Residue replacements in a nanobody modelled against a PqqD family protein

The starting design was a 124-residue nanobody (VHH), modelled with its second complementarity-determining region (CDR2) against a largely helical face of a PqqD family protein from Bacillota. All structures and outcomes reported here were computed, not measured.

Target sequence: MKLKKDLVLRKIAGENIVVPIGKLSQISPMMQITDSTAWLWEQMKDEDFTEDSLVQKVMQHFSGVTQEQAQKDIHDFLDLLDKNYMLENGRPEPKVGVAKIKLTKEQAKMIEKGKK

Starting design: EVQLVESGGGVVQPGGSLRLSCAASGFTSSVAVMYWYRQAAGIERELIAAIFLRTLIDYVDSVKGRFTISRDNSENTMYLQMNSLRAEDTGLYYCARGDPSGGSGVVDRDFASWGQGTLVTVSS

Residues were numbered sequentially along each chain, not by an antibody scheme. Binder Phe52, Leu53 and Leu56 covered a mostly nonpolar patch that included target Thr37, Leu40, Phe62, Phe77 and Leu80. On one side, binder Arg54 and Thr55 engaged target Asp73, with Arg54 also reaching Asp76. On the other, binder Ile57 and Asp58 hydrogen-bonded to target Ser36. From CDR1, Val33 and Tyr35 met target Thr34 and Gln32, respectively.

1. The first candidate carried I57L in CDR2, where the backbone of Ile57 hydrogen-bonded to target Ser36. With I57L, the binder was predicted to hold the target far less firmly, and the starting design remained the running best. No reliable placement emerged. A backbone contact did not explain this sensitivity, although the β-branched isoleucine may have supported the local conformation.

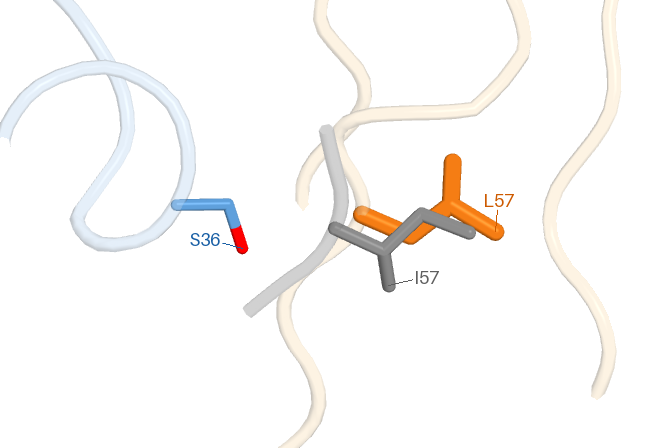
I57L beside target Ser36, with the old side chain gray, the new one orange and target residues blue. The close-ups each come from a single predicted structure, whose polar contacts are dashed; the discussion ignores those that don't recur across predictions.

2. G98R added a long side chain in CDR3, where Gly98 had made no consistent target contact. The variant's computed affinity was higher, and it became the running best. Arg98 lay against target Gln32 and hydrogen-bonded to it. The binder shifted, gaining a backbone-to-backbone hydrogen bond from its Pro100 to that glutamine, while its Asp58 stopped resting on target Thr34. Recruiting CDR3 as another anchor probably accounted for the gain.

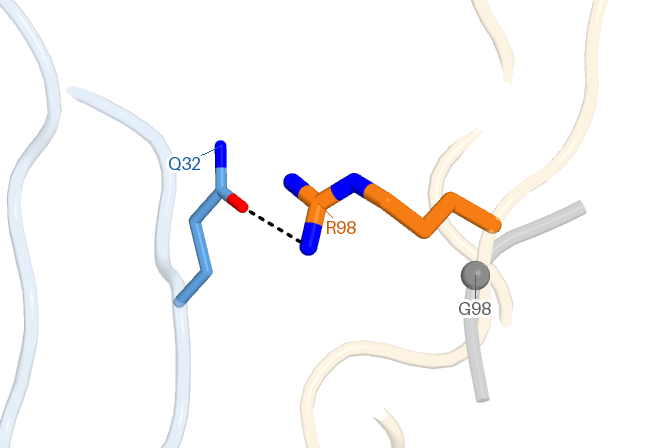
G98R beside target Gln32.

3. A32S in CDR1 and A112D in CDR3 replaced two alanines that lacked persistent target contacts. Versus the running best, this variant was predicted to be the stronger binder, and both replacements were carried forward. Neither new residue engaged the target steadily, and binder Leu56 lost its packing against target Ser36. The contacts did not explain the gain, and neither replacement could be credited alone.

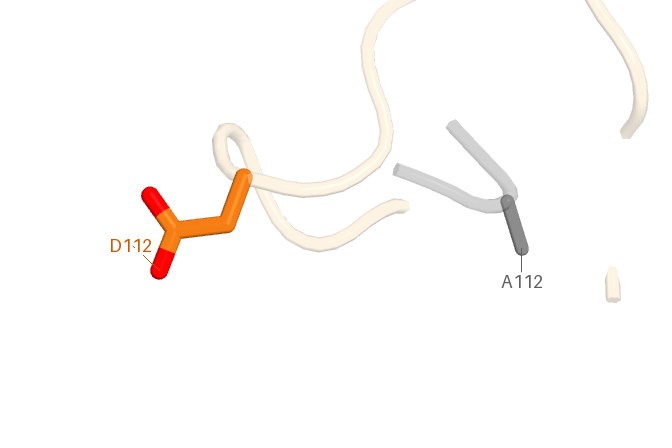
A112D, with no target residue near enough to be drawn.

4. A50Y placed an aromatic ring in CDR2, where Ala50 only grazed target Thr34. The modelled effect on binding was a large impairment, and alanine was retained. The candidate could not be positioned with confidence. Tyrosine was probably too bulky for a site where a methyl group already reached the target.

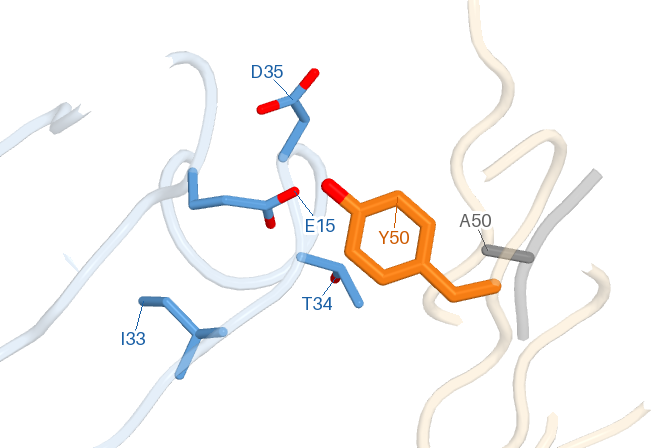
A50Y among target Glu15, Ile33, Thr34 and Asp35.

5. L56H in CDR2 was paired with P100N in CDR3. Leu56 had nestled against target Thr37, Leu40 and Phe62, with a backbone hydrogen bond to Ser36, while Pro100 had bonded to the backbone of target Gln32. With both replacements, the binder was expected to hold the target much less firmly, and neither was kept. Its placement was uncertain. Polar histidine may have suited the nonpolar patch poorly, but the two effects could not be separated.

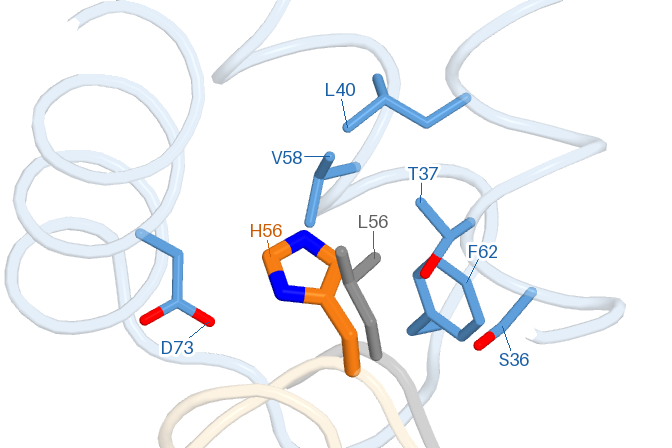
L56H overlaid on the earlier pose, with target Ser36, Thr37, Leu40, Val58, Phe62 and Asp73.

6. R98Q removed the charge from CDR3 Arg98, which rested against target Gln32. The variant's predicted affinity seemed about the same as that of the running best, and arginine stayed. Gln98 both contacted and hydrogen-bonded to target Gln32. Binder Pro100 gained contact with target Met31, while binder Asp58 lost its bond to the backbone of target Asp35. Reach and hydrogen bonding apparently mattered more here than positive charge.

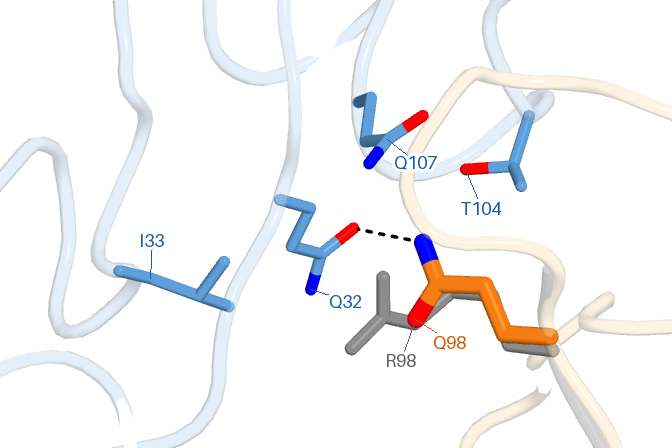
R98Q with target Gln32, Ile33, Thr104 and Gln107.

7. L56D put a carboxylate in place of Leu56, the CDR2 side chain lying against target Thr37, Leu40 and Phe62. Versus the running best, the variant was computed to be a much weaker binder, and it was set aside. No dependable binding arrangement was found. Aspartate probably covered less of the patch, and burying its charge would have carried a high desolvation cost.

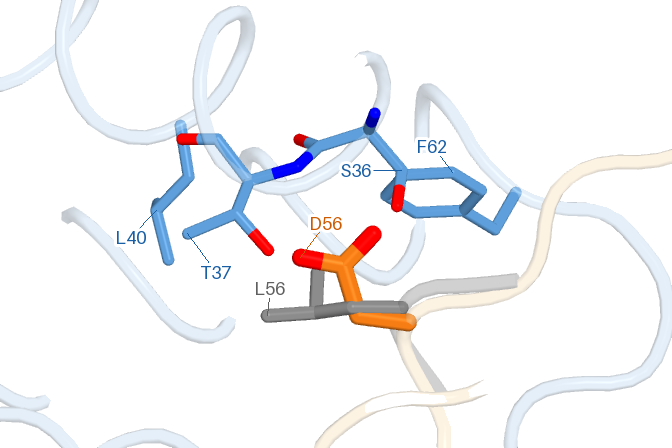
L56D overlaid on the earlier pose, with target Ser36, Thr37, Leu40 and Phe62.

8. L53K in CDR2 was combined with S101T in CDR3. Leu53 had touched target Asp73 and Phe77, and Ser101 had touched target Pro29. The predicted result was a large loss of binding, and both replacements were dropped. Neither new residue held a steady contact. The binder shifted, separating its Phe52 from target Thr37 and undoing the packing of its Arg54 against target Lys72 and Asp73. Despite the nearby acids, lysine may have been a poor partner for target Phe77, although S101T could also have contributed.

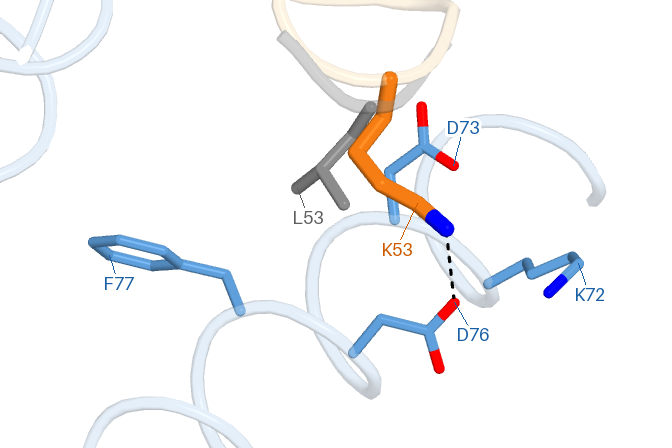
L53K with target Lys72, Asp73, Asp76 and Phe77.

9. V33A shortened Val33, a CDR1 residue that leaned on target Thr34. With V33A, the modelled binder held the target about as firmly, and the running best kept its valine. Ala33 only brushed that threonine, but binder Tyr35 now lay against it, possibly compensating. Binder Asp58 lost its bond to the backbone of target Asp35.

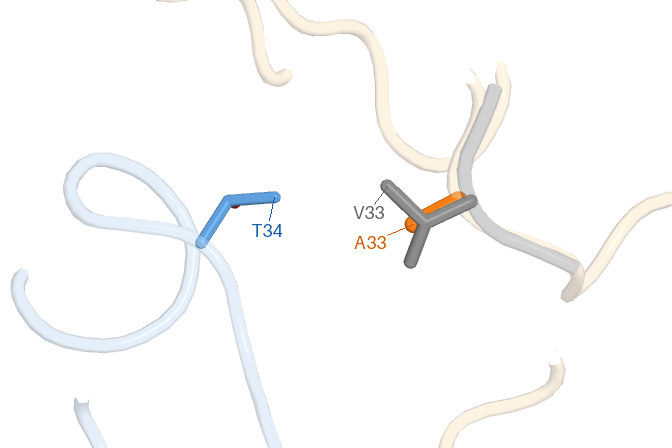
V33A beside target Thr34.

10. I57P introduced proline at CDR2 Ile57, whose target contact was its backbone hydrogen bond to Ser36. The variant's computed affinity was far lower than that of the running best, so isoleucine remained. Pro57 preserved the bond, but neighbouring Leu56 lost its own to the same serine, and binder Ser30 and Val31 gained contacts with target Asp76. Since leucine had also fared badly, isoleucine plausibly helped shape this stretch of backbone.

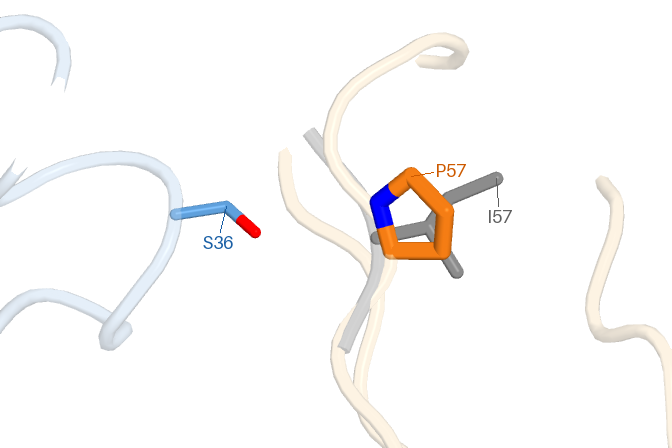
I57P beside target Ser36.

11. L53K and T55V were made together in CDR2. Leu53 had contacted target Asp73 and Phe77. Thr55 had contacted target Val65, Gln69 and Asp73, hydrogen-bonding to the last through both backbone and side chain. Versus the running best, the variant was predicted to be far weaker, and it was discarded. The binder adopted a different pose, with Val55 against target Ile12 and Lys53 skimming target Ala13 and Glu15. Losing the threonine hydroxyl, the leucine packing or both probably released CDR2 from its site.

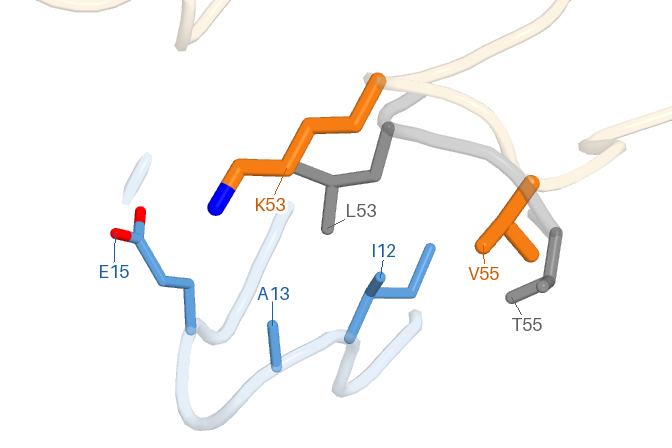
T55V and L53K with target Ile12, Ala13 and Glu15, the old binder overlaid on the new pose.

12. P100L replaced CDR3 Pro100, which shared a backbone-to-backbone hydrogen bond with target Gln32. The modelled effect on binding was an improvement, and this candidate became the running best. In a shifted pose, Leu100 lay against target Leu80. The earlier backbone bond was gone, as was the bond from binder Asp58 to the backbone of target Asp35. The new hydrophobic contact probably outweighed those losses.

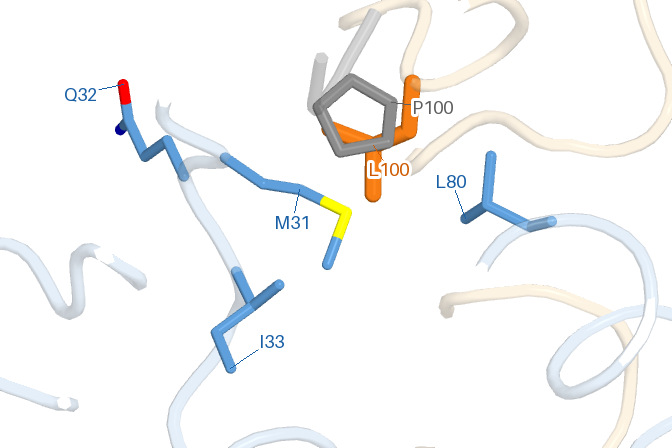
P100L with target Met31, Gln32, Ile33 and Leu80.

13. L53I and R54N altered adjacent CDR2 residues. Leu53 had rested on target Asp73, Asp76 and Phe77. Arg54 had lain along target Lys72 and Asp73, with a backbone hydrogen bond to Asp73 and salt bridges to both aspartates. With this pair, the binder was predicted to hold the target far less firmly, and neither replacement was adopted. No trustworthy pose resulted. Short, neutral asparagine could not form the salt bridges, a likely cause, though the different branching of isoleucine may also have mattered.

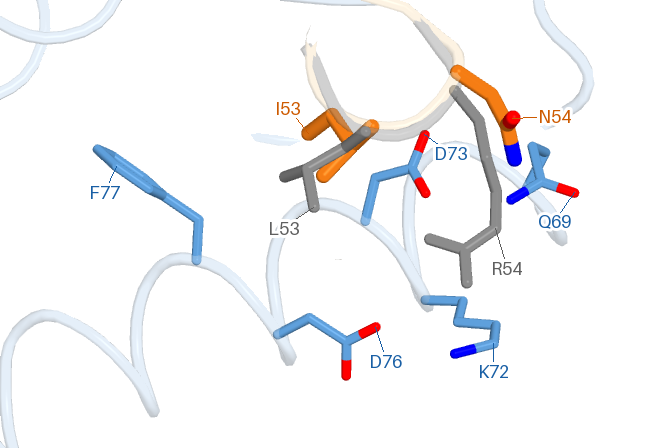
R54N and L53I with target Gln69, Lys72, Asp73, Asp76 and Phe77.

14. F52L removed the ring of CDR2 Phe52, which sat against target Thr37 and Phe77. The variant's expected affinity was much lower than that of the running best, and phenylalanine was kept. The binding geometry was left unresolved. Hydrophobicity alone seemed insufficient, perhaps because the site needed a larger, flat aromatic surface.

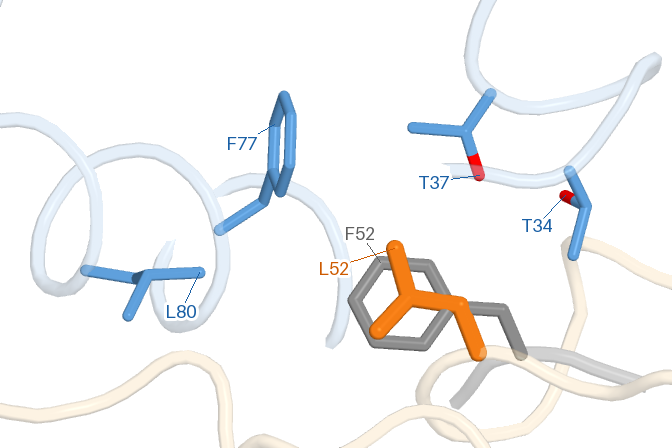
F52L with target Thr34, Thr37, Phe77 and Leu80.

15. D58L replaced CDR2 Asp58, which hydrogen-bonded to target Thr34 and Ser36, including the serine backbone, but lay against the like-charged target Asp35. Versus the running best, the variant was modelled as a far weaker binder, and aspartate stayed. The candidate had no convincing placement. The carboxylate's hydrogen bonds near the start of a target helix, which leucine could not supply, were probably worth more than any relief from repulsion.

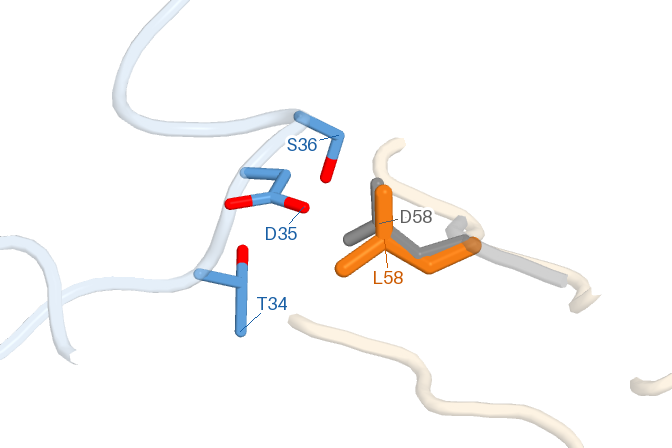
D58L overlaid on the earlier pose, with target Thr34, Asp35 and Ser36.

16. L56Q introduced a neutral amide at CDR2 Leu56, which contacted target Leu40 and Phe62 and bonded through its backbone to target Ser36. The computed effect on binding was a large impairment, and leucine was retained. The binder settled differently, leaving Gln56 without a lasting target contact. Together with the histidine and aspartate candidates, this suggested that the patch disfavored polar side chains, whether charged or not.

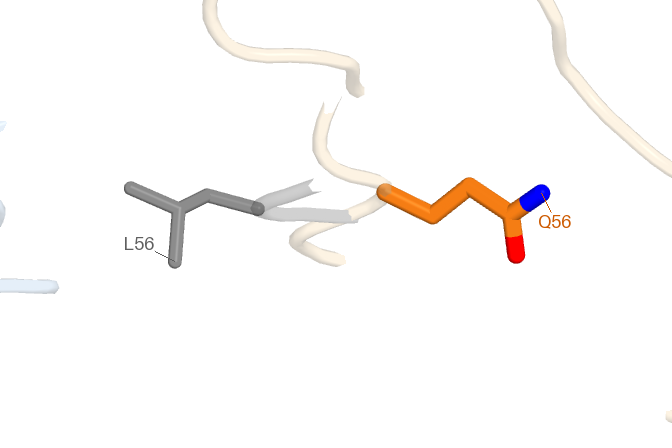
L56Q, with the old binder overlaid on the new pose and no target residue near enough to be drawn.

The best design overall was candidate 12, which carried A32S, G98R, P100L and A112D. It was predicted to bind far better than the starting design, and its interface was modelled with confidence.

Final design: EVQLVESGGGVVQPGGSLRLSCAASGFTSSVSVMYWYRQAAGIERELIAAIFLRTLIDYVDSVKGRFTISRDNSENTMYLQMNSLRAEDTGLYYCARRDLSGGSGVVDRDFDSWGQGTLVTVSS

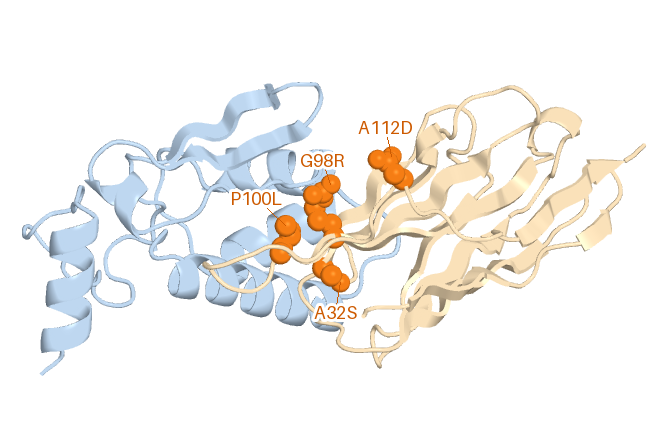
The final complex, with the target pale blue, the binder pale orange and side chains differing from the start as orange spheres.

The predictions favored a binder with CDR2 intact: aromatic Phe52 and aliphatic Leu53 against target Phe77, and nonpolar Leu56 against target Leu40 and Phe62. Around this core, they favored positive Arg54 at target Asp73 and Asp76, the Thr55 hydroxyl at target Asp73, isoleucine at binder position 57, and the Asp58 carboxylate at target Thr34 and Ser36. The evidence for binder positions 53 to 55 came only from paired replacements. In CDR3, they favored a long hydrogen-bonding side chain, arginine or glutamine, at position 98 for target Gln32, and leucine at position 100 for target Leu80. Binder Ser32 and Asp112 helped as a pair for no evident reason, and position 33 tolerated alanine. The predictions weighed against a bulky ring at binder position 50, loss of the ring at 52, polarity at 56, leucine or proline at 57, and trading the hydrogen bonds at 58 for a nonpolar side chain.